The target is hydrogenase, possibly a single domain of it, with the sequence: MAEYVKKIGVIAYIRKEAKEAQSAFEELGGESGIIAEAYEDLASELEDFPAAEVAPVRHGRWEEADWVEPDYSGFELIRTPKAAWRCSRCCNCFKKELLWKDNYCPNCGARMDGAE

The starting antibody Fv, numbered sequentially along each chain, is: VH: EVQLQESGPSLVKPSQTLSLTCSVTGDSVSTRRWSWIRKFPGNKLEYMGYIDYDGDTYYHPSLKSRISITRDTSKNQHYLQLSSVTTEDTATYYCANEHRNYWGEGTLVTVSA VL: DIVLTQSPATLSVTPGDSVSLSCRASQSIYNGLHWYQQKSHESPRLLIKYASQSLSGIPSRFSGSGSGTDFTLSINSVETEDFGMYFCQQRFAGLKTFGGGTKLEIK

Modelled complex:
């Protein structure tokens, strides 16, 4: 699985390192001056790197719930206790016999690992 | 396709203020260091100064009393002002981003009575 | 200020010759030197970064060497499009000052 970082955060880190190298140069001289320049150059180049198009991963868990459906006539609701799995993220319900605690919610795509 | 374009008057009288604009397209003026560099008759280059991504400026010591570099992020432009000019300020003026090696075409400014 | 002294001031050559241009710094700048070419009515063009780093799109006949205070730009087999001004620039400290330039001209 590919790993991603926030581009603006990486650039800010490099610019911080550039300022620290510049400060070391002003205090002590030496190679820190060229190091500061190299960090500024790198930060500037990264500004041009294309950003990947990504979305945050959503997380959820399966919760036991009642299954509710219309009766044969359509005028009443039948409640079958503990016959469904409900997604904790989107609240959609699925019959237990049609769903075996899938890794992802079929309705909203949340990863069903319980992490938050 | 970053492009830099200098604009302003080509003739300035002694003692006046030289004012130039650098228009930037294809890049953001607020995220980079932008420099002004000039070339004198006789082919000598002088690094005049820059404005950094955070708005801080740095100027050549010999120009510090009469130079100002500013920017307008809403217009995506940066500016050079050089006050109290003399005929020795006659030069071709470039705006640049050296880290990315972007240069404007340059504009000749003649200081003459 | 760091002073860069370029020599010779003018270098007259025939296409096909190989040449070396010198840049000397008034103090050590480590590898913090760039080389530029500027032809008439053009903007400067970066040839070499950090004394010796090649750049994409620059002919391989251009190379740089040196560190500390003494730097050299070499052009192997000069071509007719190479005539013009050559500048060194220090990238080590303060404002990034330029040398006085070397004019490369046809003999």
């Amino acid at each position: 699985m590919a790993e991603y970082v926030k581009k603006i955060g990486v650039i800010a880190y490099i610019r911080k390192e550039a300022k620290e190298a510049q400060s070391a140069f002003e205090e002590l001289g030496g190679e820190s001056g060229i190091i500061a320049e190299a960090y500024e150059d790198l930060a500037s180049e990264l500004e041009d790197f294309p950003a990947a198009e990504v979305a945050p991963v959503r997380h959820g868990r399966w919760e036991e719930a009642d299954w509710v459906e219309p009766d044969y006539s359509g005028f009443e609701l039948i409640r079958t206790p503990k016959a469904a799995w409900r997604c904790s993220r989107c609240c959609n319900c699925f019959k237990k016999e049609l769903l075996w605690k899938d890794n992802y919610c079929p309705n909203c795509g949340a990863r069903m690992d319980g992490a938050e | 396709e970053v492009q830099l374009q200098e604009s302003g008057p080509s003739l300035v009288k002694p003692s006046q203020t030289l004012s130039l604009t650098c228009s930037v397209t294809g890049d953001s003026v607020s995220t980079r260091r932008w420099s002004w560099i000039r070339k004198f008759p006789g082919n000598k280059l002088e690094y005049m100064g820059y404005i950094d991504y955070d708005g801080d400026t740095y100027y050549h010591p010999s120009l510090k009393s009469r130079i100002s570099i500013t920017r307008d992020t809403s217009k995506n432009q940066h500016y050079l002002q050089l006050s109290s000019v003399t005929t020795e300020d006659t030069a071709t003026y470039y705006c640049a981003n050296e880290h990315r090696n972007y240069w404007g075409e340059g504009t000749l400014v003649t200081v003459s009575a | 200020d760091i002073v860069l002294t370029q020599s010779p001031a003018t270098l007259s050559v025939t296409p096909g010759d190989s040449v070396s241009l010198s840049c000397r710094a008034s103090q050590s700048i480590y590898n913090g030197l760039h080389w530029y070419q500027q032809k008439s009515h053009e903007s400067p063009r970066l040839l070499i970064k950090y004394a010796s780093q090649s750049l994409s799109g620059i002919p391989s006949r251009f190379s740089g060497s040196g560190s500390g205070t003494d730097f050299t730009l070499s052009i192997n087999s000069v071509e007719t499009e190479d005539f013009g001004m050559y500048f060194c620039q220090q990238r080590f400290a303060g404002l990034k000052t330029f040398g006085g330039g070397t004019k490369l001209e046809i003999k």

All structures here are computed, as is every judgment of whether an edit strengthens, weakens or preserves binding; nothing is measured.

Taken as a pair, heavy R32K and light Y30F appear to be binding-neutral in the prediction. In CDR-H1, heavy R32 forms a salt bridge with target D48 and hydrogen-bonds to target S44, including its backbone. Lysine keeps the bridge but, with fewer hydrogen-bond donors, only rests against S44. In CDR-L1, phenylalanine covers target G30 and E31 as tyrosine does. Light K49 loses its bridge to target D41, while heavy T31 gains contact with target E47. The starting design remains the incumbent.

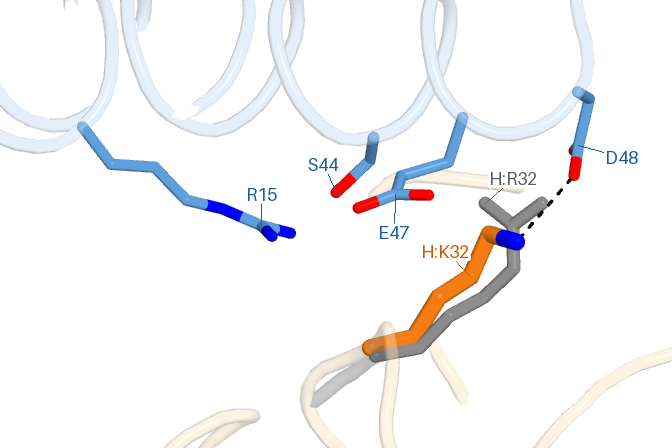
Heavy R32K beside target R15, S44, E47 and D48, with the old side chain in gray, the new one in orange and target residues in blue. Only one of the repeated predictions is pictured each time, with dashes for its possible hydrogen bonds; the text goes by what most predictions agree on, which may be fewer bonds.

For heavy Y53F with heavy R100H, the model indicates impaired binding. In the incumbent, heavy Y53 of CDR-H2 lies against target R15, while heavy R100 of CDR-H3 runs along target S44, E45 and D48 and pairs with the last. The edits remove a hydroxyl and a long, positively charged side chain. The resulting complex cannot be placed reliably, so neither loss can be singled out, and both edits are dropped.

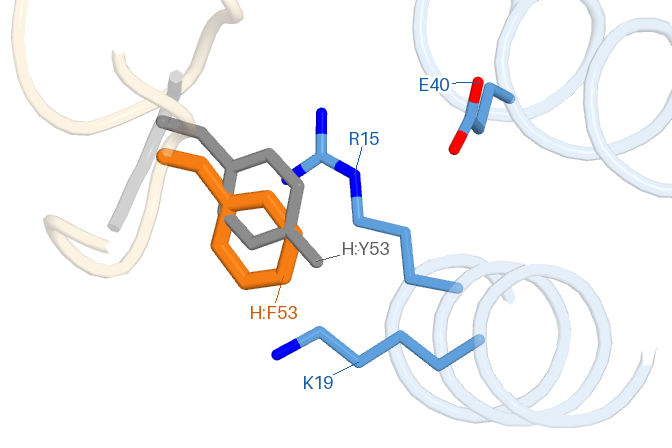
Heavy Y53F with target R15, K19 and E40.

Heavy D54E with light Y30W is a probable wash in predicted binding. The longer acid in CDR-H2 preserves the salt bridge to target K19, and tryptophan covers the same target G30 and E31 as tyrosine. Nearby, heavy D52 exchanges an unfavorable approach to target E40 for a bridge to K19, and heavy R33 pairs with target E37, yet no net benefit follows. Both edited sites seem to accommodate extra size, and the incumbent stands.

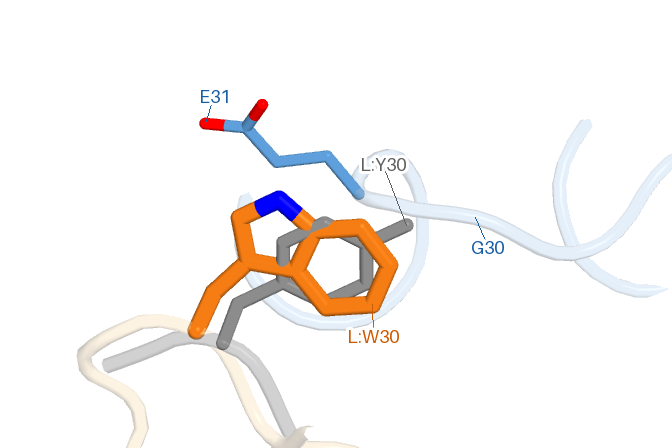
Light Y30W with target G30 and E31.

Taken on its own, light Y30S appears to leave predicted binding unchanged. The ring's packing against target G30 and E31 gives way to a hydrogen bond from serine to E31, and light F92 also loses touch with G30. The polar contact may offset the lost surface, or this position may simply contribute little. The edit is not retained.

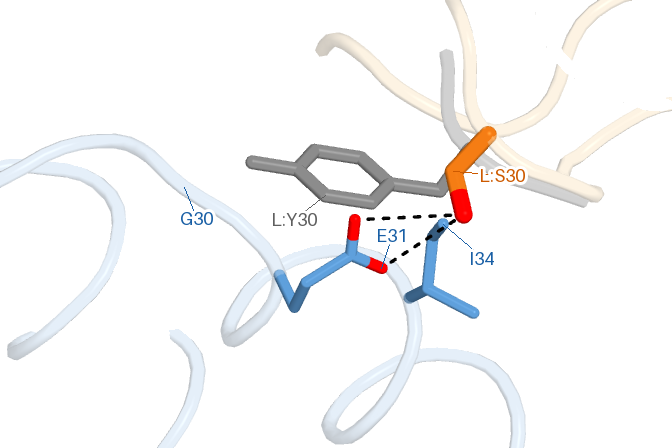
Light Y30S with target G30, E31 and I34.

The model output for heavy R100K is unaltered binding. Like arginine, lysine lies against target S44 and bridges to D48, and it also turns the contact with target E45 into a salt bridge. Meanwhile, the hydrogen bonds from heavy H99 to target E37 and from heavy Y102 to D48 disappear. Either flexible cation seems compatible with this acidic stretch of helix, and the incumbent keeps its arginine.

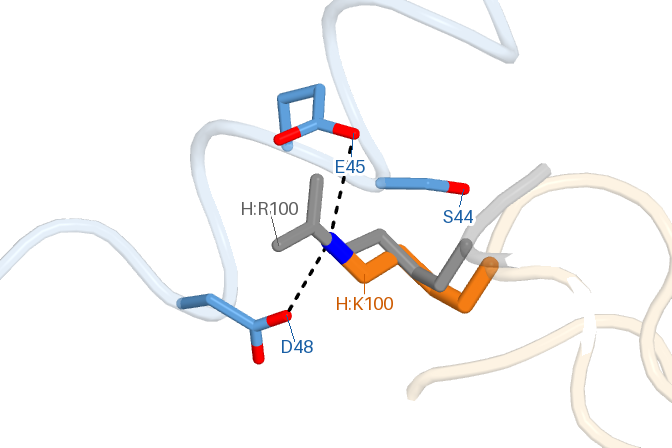
Heavy R100K with target S44, E45 and D48.

Light Y30H with light F92Y probably makes no difference to computed binding. Histidine retains contact with target E31 but not G30. In CDR-L3, the new tyrosine keeps the phenylalanine's packing against target F25 and G30, extends to I34, and uses its hydroxyl to hydrogen-bond with the G30 backbone. Light Y50 loses I34, however, and heavy H99 loses its bond to target E37. The contacts seem redistributed more than strengthened, and neither edit is kept.

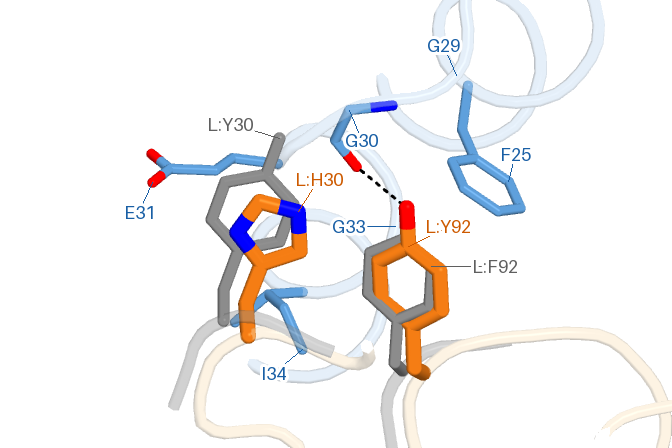
Light F92Y and Y30H with target F25, G30, E31 and I34.

By itself, heavy R32N appears to disfavor binding in the model. No dependable pose emerges to replace the one in which arginine holds target S44 and D48. Asparagine can donate hydrogen bonds, but it is short and uncharged, so a plausible inference is that it cannot engage D48 as arginine and lysine do. The incumbent is unchanged.

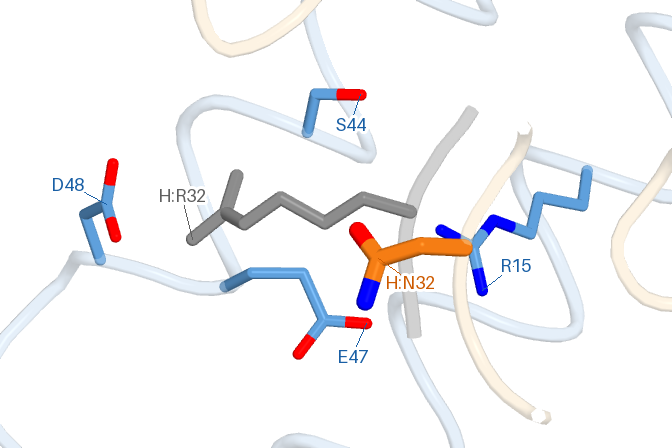
Heavy R32N with target R15, S44, E47 and D48.

For light Y30F alone, the model again returns unaltered binding. The ring still sits against target G30 and E31, and the only change elsewhere is that light Y50 slips away from target I34. The tyrosine hydroxyl thus seems dispensable, although removing it offers no advantage and the edit is set aside.

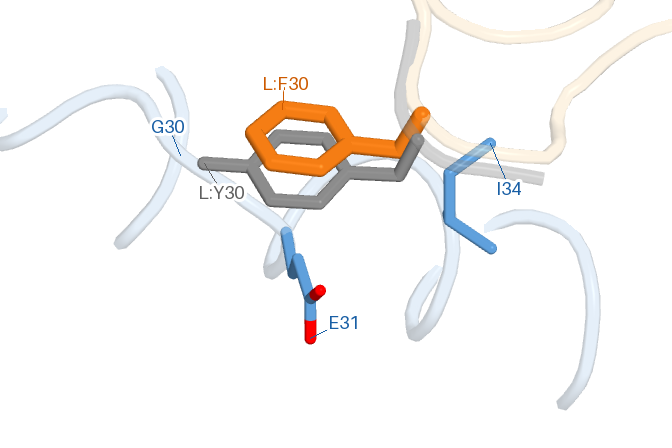
Light Y30F with target G30, E31 and I34.

Heavy R32E with light G32E is predicted to cause a large impairment. The first edit puts a negative charge where arginine paired with target D48. The second adds an acid in CDR-L1 where glycine only grazed target I34, on a helix that also carries E31 and E37. Charge repulsion is a reasonable explanation, perhaps with crowding at the former glycine. With no trustworthy pose and both edits made together, their shares are unknown, and both are discarded.

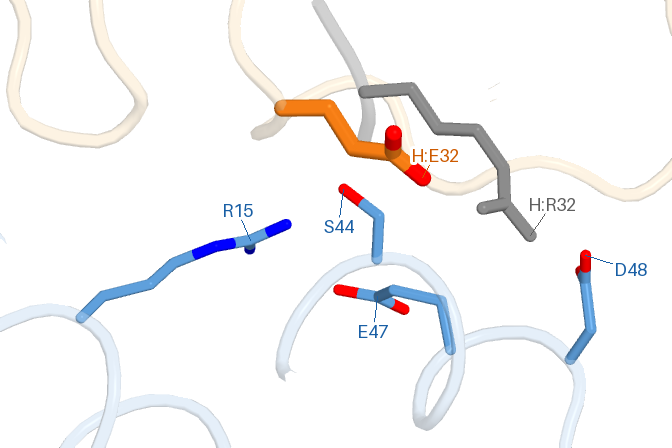
Heavy R32E with target R15, S44, E47 and D48.

In isolation, heavy R100W appears binding-neutral in the prediction. Tryptophan makes no persistent target contact, giving up the arginine's packing and its bridge to target D48, and heavy H99 loosens from target E37 and E40. New salt bridges from heavy R33 to E37 and from heavy D52 to target K19 may compensate. A cation at heavy 100 therefore seems optional, which cautions against blaming the earlier R100H pair on lost charge alone. The incumbent stays.

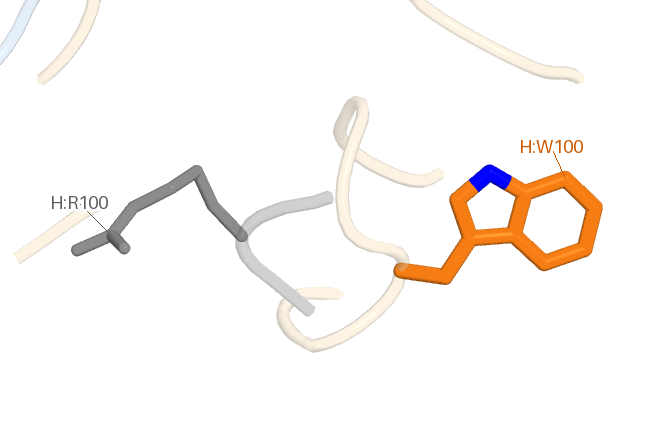
Heavy R100W, with the old binder laid onto the new pose and no target residue close enough to be drawn.

For light Y30L with light N31Y, the model indicates improved binding. Leucine trades contact with target G30 for I34 while keeping E31. Where asparagine only brushed I34, the new tyrosine lies against both I34 and E31 and hydrogen-bonds to E31. This suits a patch where a nonpolar side chain neighbors a carboxylate. Around target E37, heavy R33 gains a bridge as heavy H99 loses a hydrogen bond. The tolerance of light 30 makes Y31 a tempting explanation, but neither edit is tested alone. Both enter the new incumbent.

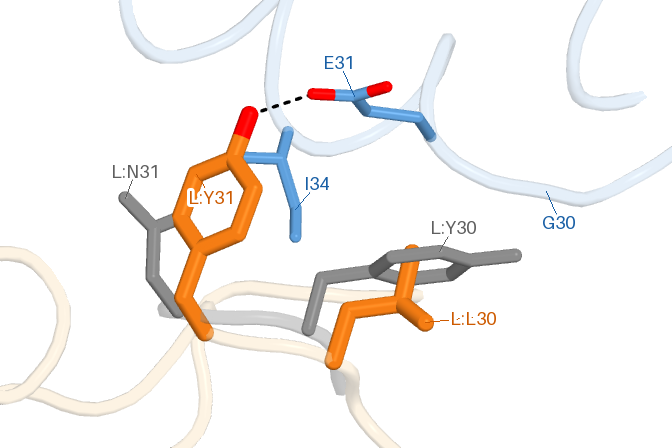
Light Y30L and N31Y with target G30, E31 and I34.

Heavy T31Y with heavy Y53H brings a probable large impairment in modelled binding. Tyrosine at heavy 31 preserves the backbone hydrogen bond to target R15 and adds packing against target E47. Histidine at heavy 53 still lies against R15, and heavy R32 even gains a hydrogen bond to target S44. These contacts do not explain the decline. Both designs that replace heavy Y53 fare worse, but each carries another edit. The pair is rejected.

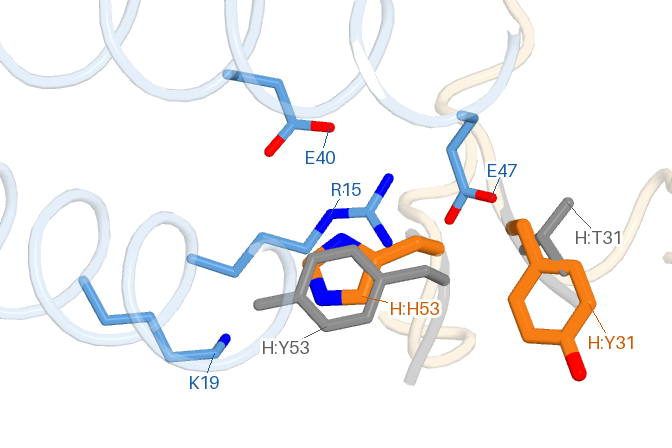
Heavy Y53H and T31Y with target R15, K19, E40 and E47.

Taken together, heavy R32H and heavy E98L appear to favor binding in the model. The incumbent's arginine bonds to the backbone of target S44, touches E47 and bridges to D48. Histidine fits against S44 and E47 and hydrogen-bonds to D48, suggesting that a donor able to reach this acid can serve without a full charge. Heavy 98, in CDR-H3, has no lasting target contact as either residue, although leucine removes a negative charge near an acidic surface. Heavy H99 and light Y50 gain packing against target E37, while the bridges from heavy R33 to E37 and light K49 to target D41 lapse. The credit cannot be divided, and both edits join the incumbent.

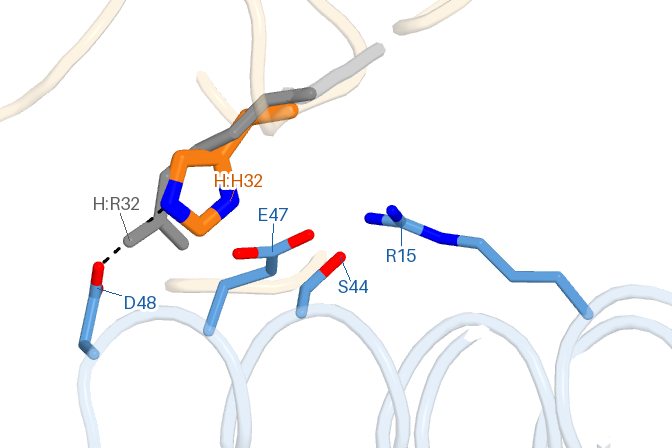
Heavy R32H with target R15, S44, E47 and D48.

The model output for light A93S is improved binding. This CDR-L3 residue rests against target F25 before and after the edit, and the added hydroxyl finds no evident partner on the target. The gain belongs to this edit alone, but the contacts leave it unexplained. Serine is carried forward.

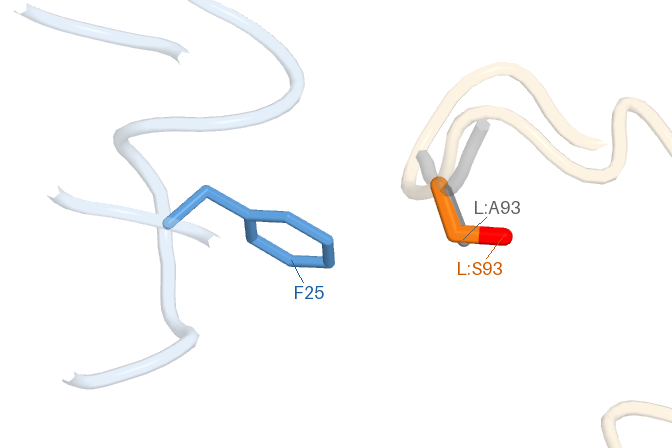
Light A93S with target F25.

Light Y50K is a probable large setback for predicted binding. In CDR-L2, tyrosine lies across target I34 and A38 and hydrogen-bonds to D41 and the A38 backbone. Lysine only skims D41, forming no salt bridge despite its complementary charge. Light Y31 also loses its hold on target E31, and new contacts between heavy Y53 and target E40 do not make up the difference. The site seems to need the ring's shape and well-placed hydroxyl more than a positive charge, so the incumbent keeps tyrosine.

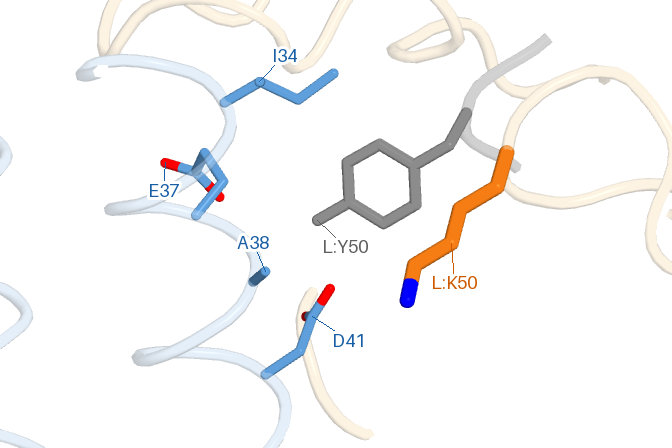
Light Y50K with target I34, E37, A38 and D41.

The best design overall carries heavy R32H and E98L with light Y30L, N31Y and A93S. It is predicted to bind far better than the start, with moderate confidence in the modelled interface. Its sequence is: VH: EVQLQESGPSLVKPSQTLSLTCSVTGDSVSTHRWSWIRKFPGNKLEYMGYIDYDGDTYYHPSLKSRISITRDTSKNQHYLQLSSVTTEDTATYYCANLHRNYWGEGTLVTVSA VL: DIVLTQSPATLSVTPGDSVSLSCRASQSILYGLHWYQQKSHESPRLLIKYASQSLSGIPSRFSGSGSGTDFTLSINSVETEDFGMYFCQQRFSGLKTFGGGTKLEIK

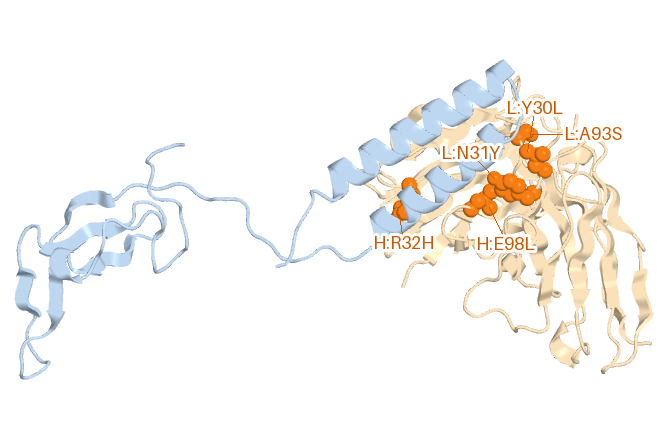
The whole final complex, with the target in pale blue, the binder in pale orange and side chains that differ from the start as orange spheres.

Against this largely helical, acidic surface, the predictions favor close packing combined with hydrogen-bond donors. Light 50 is best left as tyrosine, facing target I34, A38 and D41. Leucine and tyrosine together at light 30 and 31 suit target E31 and I34, though light 30 otherwise accepts varied residues. Beside target F25, the favored arrangement is an aromatic residue at light 92 and serine at light 93. Heavy 32 appears to need a donor that reaches target D48, whether arginine, lysine or histidine, the last preferred in combination with heavy L98. Heavy 100 is more permissive.

The best model also retains charge pairs from heavy R33 to target E40, from light R91 and K96 to target E37, and from an acid at heavy 54 to target K19, although their necessity is untested. The predictions argue against asparagine at heavy 32, acids placed together at heavy 32 and light 32, the paired edits that replace heavy Y53, and trading light Y50 for lysine merely because the target is acidic.